# Fitting a nanobody to a bacterial acyltransferase

This site on a bacterial acyltransferase poses a problem of mixed chemistry. Its strands and loops set exposed hydrophobic side chains and a pair of arginines beside glycine-rich stretches that offer little except backbone. A binder has to cover the greasy parts without leaving the polar groups unpartnered.

Target sequence: MILTGYHEYDGIYGEDRLKSTPSAPVVIKDGVWIASRAVILPGITIGKNSVVGAGSVVTNDVPDNTLVAGNPAKQLRKI

Starting nanobody: QVQLVESGGGLVQSGDSLRLSCTASGRLTDNYMLGWYRQAPGKRRELVADILTPTKITYADSVKGRFTISRDNTKDTVYLQMNSLKPEDTAVYYCNALDIERVEEYWGKGTQVTVSS

Folding the sequences together gives this model.
Amino acid sequence: MILTGYHEYDGIYGEDRLKSTPSAPVVIKDGVWIASRAVILPGITIGKNSVVGAGSVVTNDVPDNTLVAGNPAKQLRKI
Amino acid sequence: QVQLVESGGGLVQSGDSLRLSCTASGRLTDNYMLGWYRQAPGKRRELVADILTPTKITYADSVKGRFTISRDNTKDTVYLQMNSLKPEDTAVYYCNALDIERVEEYWGKGTQVTVSS
């Protein structure tokens, strides 16, 4: 899967050789539920079937089958 | 604050069915993840099933195909239908509600389910 703005793989586009700060895409895998007003920081991957609670600020990758919530979001339990 | 009350536990024989109910003191909205946990003597409390939406349901592997969780927000109630019960299902079953907006978790006092061979 190629994501815009972050996963411009060298095989499709030339790499940006400048030291600009490219955006880091958010990767949302299948079955994810993201509640309202959640904020997902750049470069974060949210694993399959995971749930992000309302108003959460996700600062680290979320493993598969995991409920996270809060600001900063913490893993509350496996689901 | 939400108070949860379980009912429907009891003593049954292996192979029987039992339906647990858990009624909330407040209105259960869609921002609550509802679940059933169980704890057998000497073991840690483990997830049995949880439900956020009709398409976001999780079951423990040990109960898949035998147990069904459902919710009825008009009655502020979550259910656990337990079919083909085994002695290994013997435990205290606890209702859980997690407000995923406020990150607040509520537990019932539990209801005993005992499955004899």

Residues are numbered sequentially along each chain, without an antibody numbering scheme. All structures and effects on binding are a model's predictions, and none was measured.

In the starting model, the binder's CDR2 lay against target W33, V51 and I79, while CDR3 reached across target R37, G53, A54, L67, A69 and L76. Binder Y37 and N96 hydrogen-bonded to target R77.

## 1. N96->V/L98->K

N96->V/L98->K was expected to weaken the complex relative to the starting design. Binder N96 had hydrogen-bonded to target R77, and binder L98 had grazed target L67 and L76. The candidate had no reliable pose, but removing an arginine's partner and adding a positive charge nearby could both have hurt.

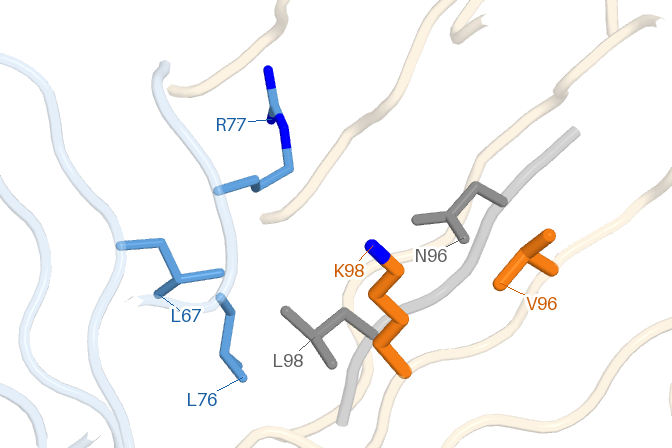
N96->V/L98->K near target L67, L76 and R77, with old side chains in gray, new ones in orange and target residues in blue. Dashes in these pictures mark polar contacts in a single prediction; only those that persist from model to model count as bonds in the text.

## 2. I100->T

For I100->T, the prediction was enhanced binding, making it the best design so far. In CDR3, isoleucine had packed against target G53 and L67, whereas threonine only brushed target G53, A54, A69 and G70. CDR2 also readjusted its contacts. A smaller, polar side chain may suit this patch of exposed backbone, although such light contacts do not fully explain the gain.

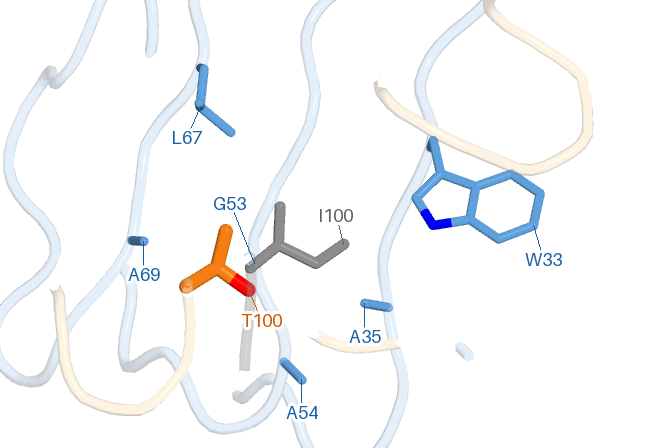
I100->T with target W33, A35, G53, A54, L67 and A69.

## 3. K56->S/E105->D

K56->S/E105->D gave a far looser predicted binder than the best design so far. Binder K56 had packed on target V51 and hydrogen-bonded to target N49 and the G31 backbone, while binder E105 had formed a salt bridge with target R77. Both replacements were shorter and perhaps could not reach, but no dependable pose emerged to show it.

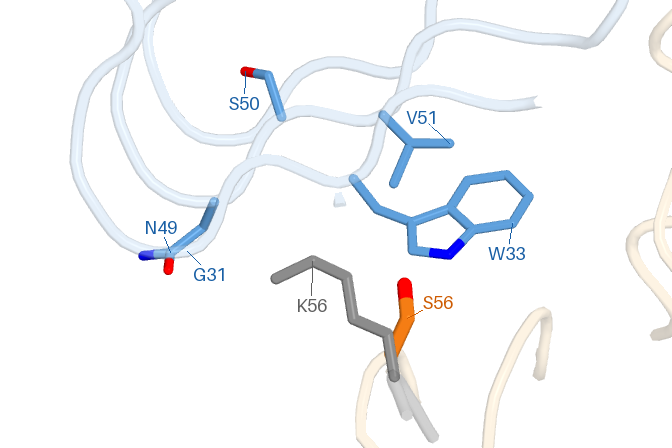
K56->S with target G31, W33, N49, S50 and V51.

## 4. P54->I/E105->Y

Computationally, the binder carrying P54->I/E105->Y compared favorably with the best design so far, and replaced it. In CDR2, isoleucine packed on target W33 as proline had. At the end of CDR3, tyrosine gave up the salt bridge to target R77 and merely grazed target L76.

Elsewhere, binder Y37 lost its bond to target R77, but binder D30 gained a salt bridge with target R37, and binder T100 made a backbone-to-backbone hydrogen bond with target G70. The benefit may have come from this reseating, and neither mutation can be credited alone.

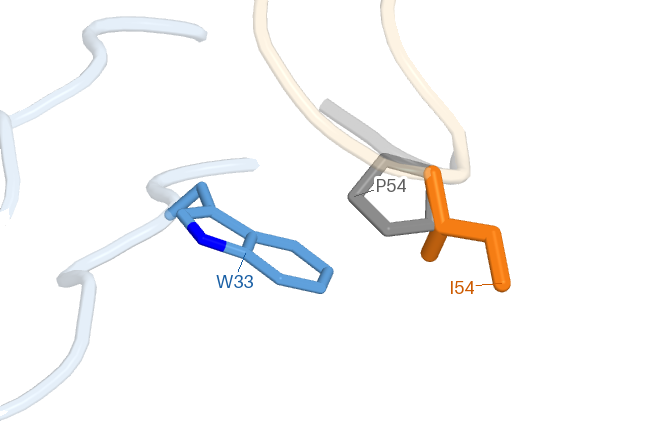
P54->I beside target W33.

## 5. L52->H/E101->N

L52->H/E101->N was expected to weaken the complex greatly. Binder L52 had packed on target I79, and binder E101 had paired with target R37 while resting on target G55. The new pose was uncertain, but a polar ring in a greasy contact and the loss of a complementary charge were both plausible costs.

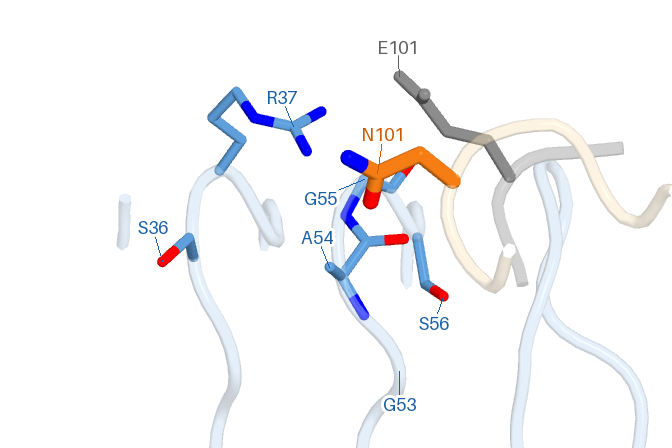
E101->N, with the variant laid onto the earlier design's pose, near target S36, R37, A54 and G55.

## 6. D30->I/T55->D

The predicted call on D30->I/T55->D was sharply reduced binding. In CDR1, isoleucine traded the salt bridge with target R37 for a glancing touch on target W33. In CDR2, threonine had grazed that tryptophan, and aspartate found no steady partner. Either the lost ion pair or the unpartnered charge could have been responsible.

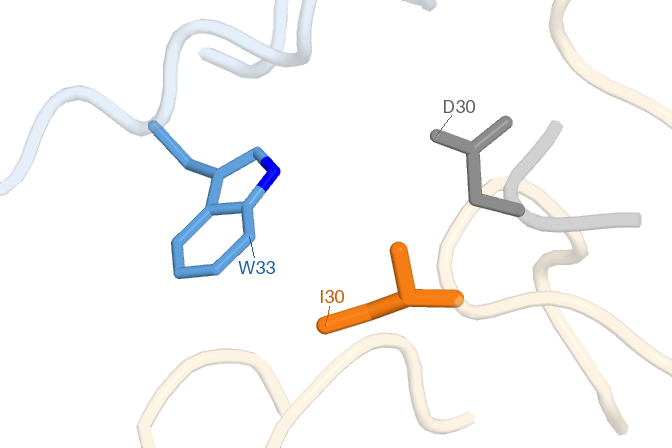
D30->I beside target W33, with the old binder laid onto the new pose.

## 7. N31->H/E101->V

N31->H/E101->V produced a looser binder in the model. In CDR1, histidine packed on target A54, which asparagine had only skimmed. Valine, however, lost the glutamate's salt bridge with target R37 and lay loosely over the neighboring loops, and binder V103 slipped off target A69. The added packing apparently did not make up for these losses.

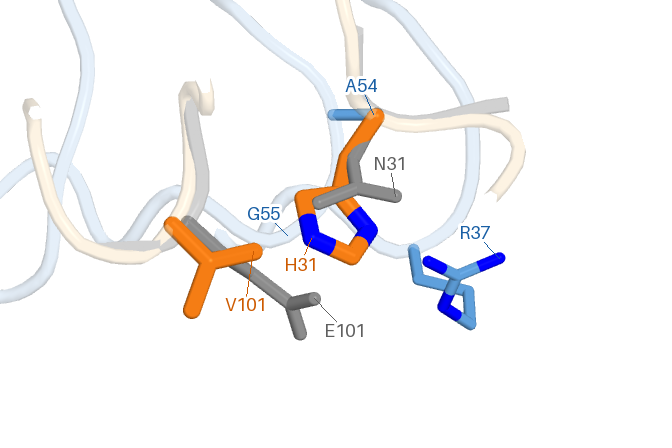
N31->H/E101->V with target R37, A54 and G55.

## 8. T100->I/Y105->E

The candidate carrying T100->I/Y105->E was computed to bind far less well than the best design so far. Both mutations restored starting residues. Binder E105 regained its salt bridge with target R77, but binder D50 lost its own, and binder D30 let go of target R37.

Binder T100 had by this stage packed on target G53 and A69 and hydrogen-bonded to the backbones of target A54 and G70. Isoleucine packed on target G53 and L67 and made neither bond, suggesting that hydrophobic bulk was a poor substitute.

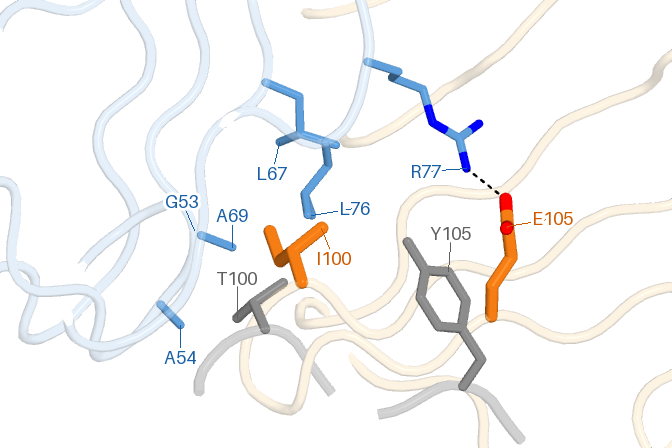
T100->I/Y105->E with target G53, A54, L67, A69, L76 and R77.

## 9. T53->N/T100->L

T53->N/T100->L was predicted to leave the complex much weaker. Binder T53 had packed on target W33 and V51, while asparagine only grazed the tryptophan. Leucine, like isoleucine, lay on target G53 and L67 without the threonine's hydrogen bonds. The whole pose shifted, perhaps because CDR2 and CDR3 were disturbed together.

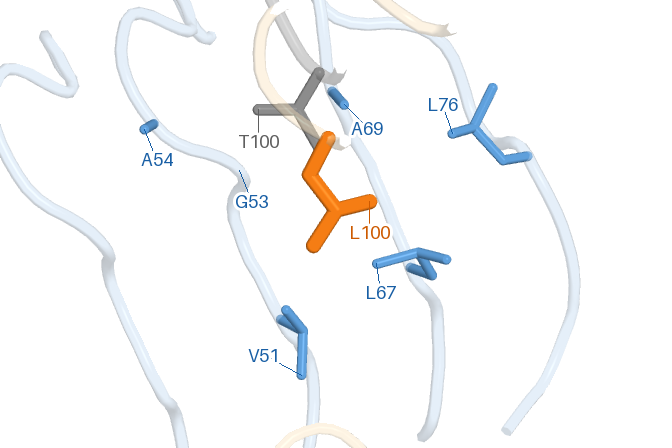
T100->L with target V51, G53, A54, L67, A69 and L76.

## 10. L52->F/Y105->W

For L52->F/Y105->W, the prediction was a steep fall in binding. Binder L52 had rested on target I79, and binder Y105 had just reached target L76. Both replacements were bulkier and may have crowded the interface, though the model settled on no trustworthy pose.

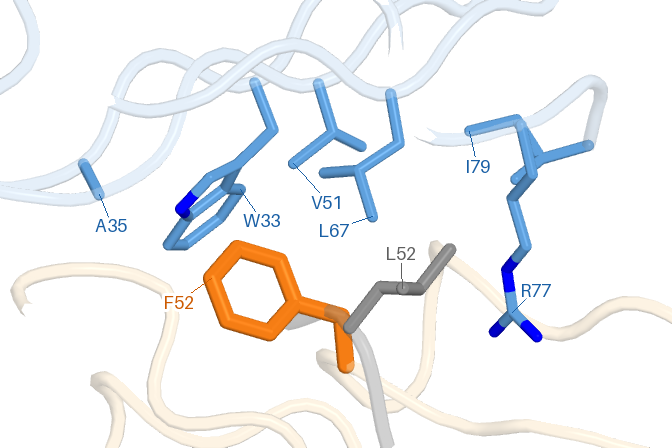
L52->F with target W33, V51, L67, R77 and I79.

## 11. N31->Q/M33->I

N31->Q/M33->I yielded a tighter predicted binder and became the best design so far. In CDR1, the longer glutamine hydrogen-bonded to target R37, which asparagine had barely reached, while binder D30 lost its salt bridge to that arginine. Isoleucine kept the methionine's packing on target L67. Better reach or a less flexible hydrophobic side chain could have helped, but the two were not tested apart.

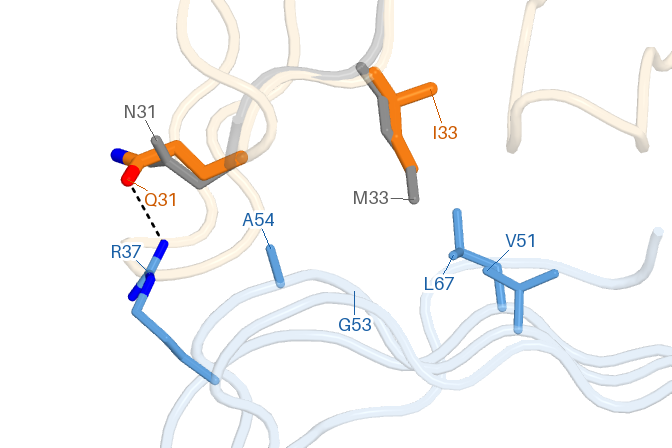
N31->Q/M33->I with target R37, V51, G53, A54 and L67.

## 12. V103->T/Y105->F

Computationally, V103->T/Y105->F compared very unfavorably with the best design so far. Binder V103 had packed on target A69 and L76, and threonine touched them only lightly. Phenylalanine lost the tyrosine's slight contact with target L76. A hydroxyl may be unwelcome on this nonpolar patch, but these small changes do not readily explain so large a drop.

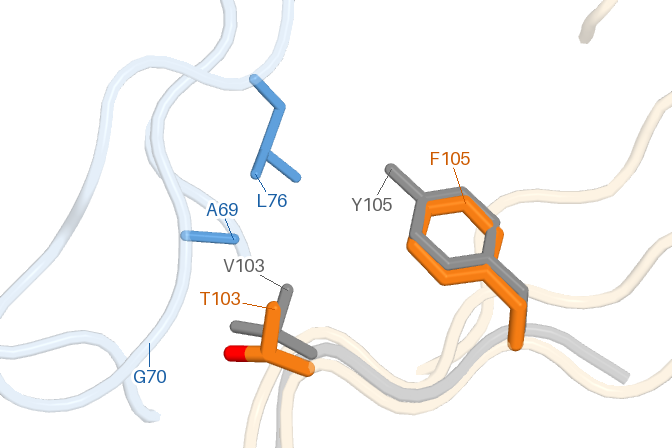
V103->T/Y105->F with target A69, G70 and L76.

## 13. L52->A/T100->S

L52->A/T100->S was expected to weaken the complex severely. Binder L52 had spanned target L67 and I79, whereas alanine packed on target W33, and the neighboring binder T53 and I54 lost packing. Serine kept the contact with target G53 and the hydrogen bond to the target A54 backbone, but lost target A69 and G70. A hydroxyl at binder position 100 was evidently not enough in this pairing.

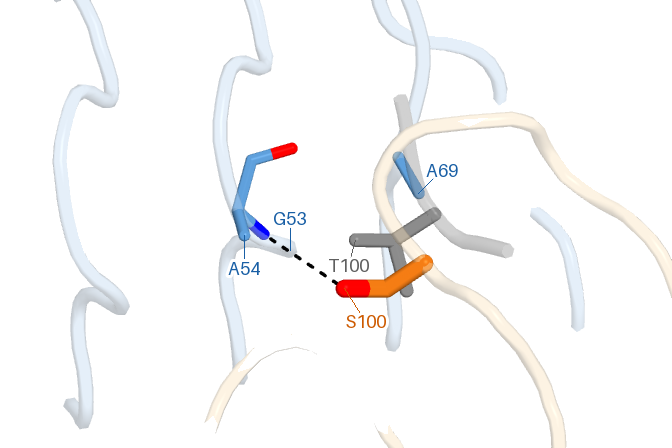
T100->S with target G53, A54 and A69.

## 14. T100->L

With T100->L alone, predicted binding was greatly reduced. The threonine's packing and its hydrogen bonds to target A54 and G70 gave way to no convincing pose. This isolated the leucine as sufficient for a large loss, probably because it is bulkier and cannot hydrogen-bond through its side chain.

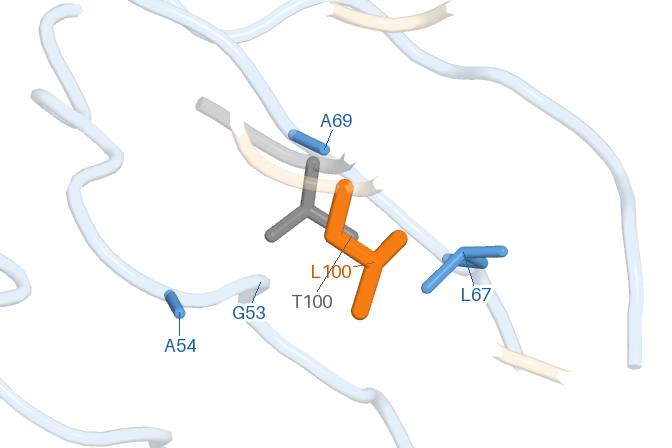
T100->L with target G53, A54, L67 and A69.

## 15. I33->Y

I33->Y made a much looser binder in the model. The tyrosine kept the contact with target L67 and added target V51, but binder L52 came away from target L67 and I79, and binder Q31 lost its bond to target R37. The ring seems to have gained contact at its neighbors' expense.

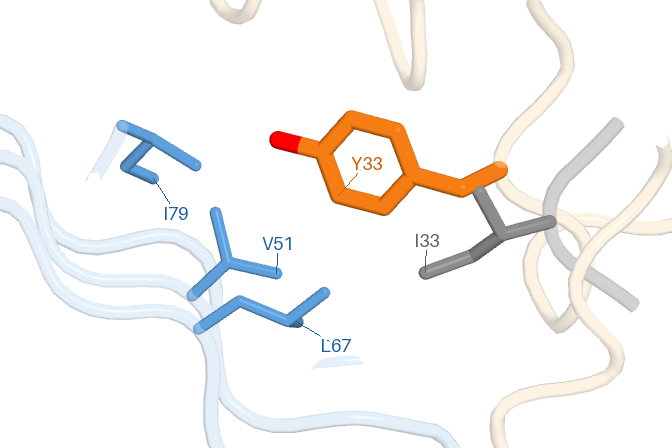
I33->Y with target V51, L67 and I79.

## 16. V103->A

The binder carrying V103->A was computed to bind comparably to the best design so far, and was not carried forward. Alanine gave up the packing on target A69 and L76, only skimming target A69 and G70. Binder L98 took up target L76, binder T100 gained a backbone hydrogen bond with target S56, and binder D30 replaced Q31 at target R37. These adjustments may have offset the loss, so reduced packing here is unlikely by itself to explain candidate 12.

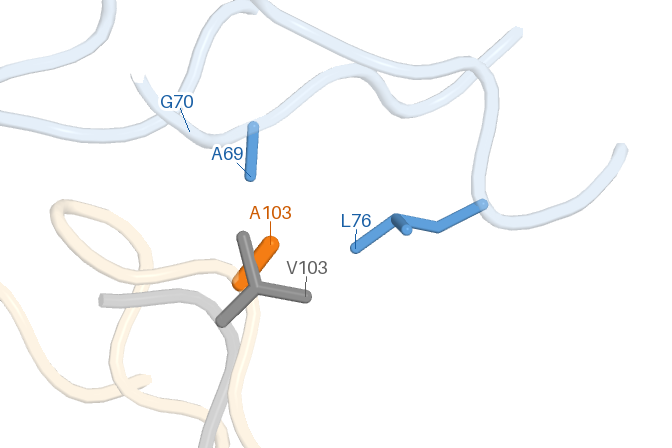
V103->A with target A69, G70 and L76.

## 17. Q31->D/T100->L

Q31->D/T100->L was expected to give a far weaker complex. Binder Q31 had hydrogen-bonded to target R37 and binder T100 to the target backbone, but the candidate could not be placed with confidence. Since the leucine alone had done similar damage, this said little about the aspartate.

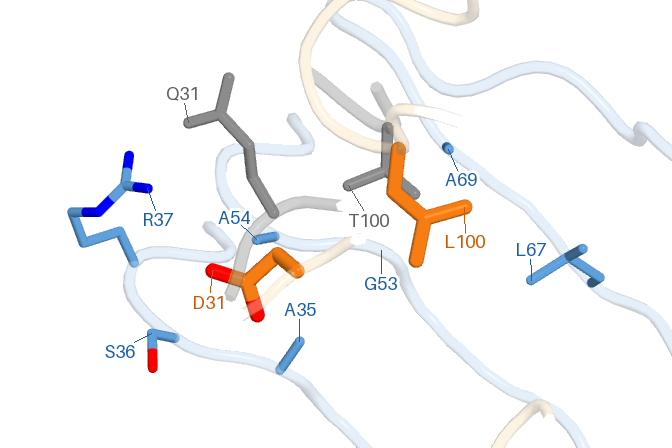
Q31->D/T100->L with target S36, R37, G53, A54, L67 and A69.

## 18. D50->E

The prediction for D50->E was reduced binding, although this CDR2 residue kept its salt bridge with target R77. Despite new contacts elsewhere, binder Q31 lost target R37, binder L52 lost target L67, and binder T100 lost target A69. The extra methylene may have preserved the ion pair only by nudging the rest of the interface.

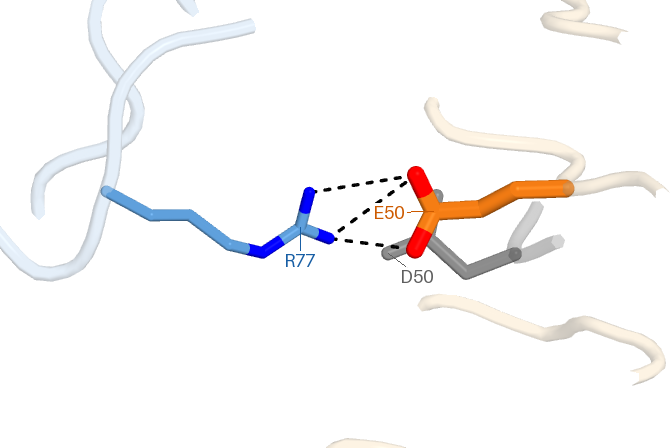
D50->E beside target R77.

## 19. T53->L

T53->L gave a far looser predicted binder than the best design so far. Leucine retained the threonine's contact with target W33 but lost target V51, and binder Q31, L52 and T100 lost the same contacts as in the previous candidate. The compact, beta-branched threonine probably fitted this spot better than a longer side chain could.

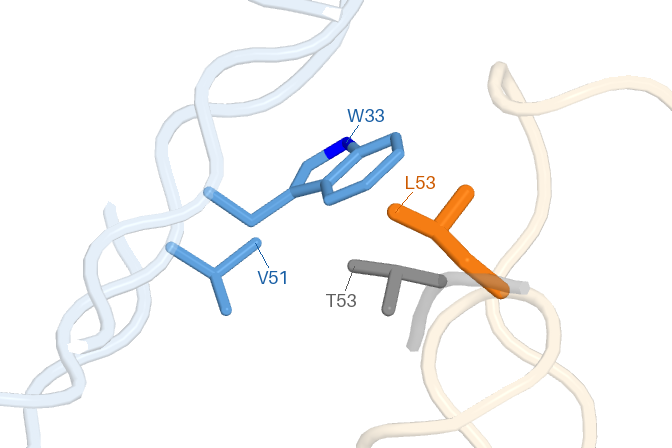
T53->L with target W33 and V51.

## The resulting design

The best design overall was candidate 11, which carried N31->Q/M33->I/P54->I/I100->T/E105->Y. It was predicted to bind far better than the starting nanobody, with a confidently modelled interface.

Final sequence: QVQLVESGGGLVQSGDSLRLSCTASGRLTDQYILGWYRQAPGKRRELVADILTITKITYADSVKGRFTISRDNTKDTVYLQMNSLKPEDTAVYYCNALDTERVEYYWGKGTQVTVSS

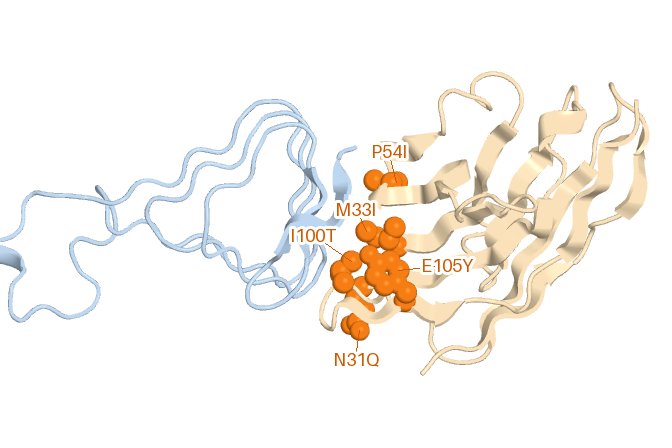
The whole final complex, with the target in pale blue, the binder in pale orange and the side chains that differ from the start as orange spheres.

## What this target wants

The predictions favor a small, polar, branched side chain against the target's exposed backbone. Binder T100 packed on target G53 and A69 and hydrogen-bonded to the backbones of target A54 and G70. Single mutations support this preference, since threonine outperformed both isoleucine and leucine.

On the hydrophobic surface, they favor moderate bulk: binder I33 and L52 on target L67, with L52 also on target I79, and binder T53 and I54 on target W33. Binder T53 and K56 covered target V51, and the lysine also bonded to the target G31 backbone. Binder position 103 tolerated valine or alanine.

At the arginines, the favored arrangement puts binder E101 and Q31 on target R37, with binder D30 bonding to nearby target S36, and the short acid of binder D50 on target R77. The evidence for binder positions 30, 31, 52, 54, 56, 101 and 105 is softer, because they were only changed in pairs.

The predictions argue against large aliphatic residues at binder position 100, tyrosine at 33, leucine at 53 and a longer acid at 50. Added bulk repeatedly cost contacts elsewhere, so a new contact is best judged by what happens to its neighbors.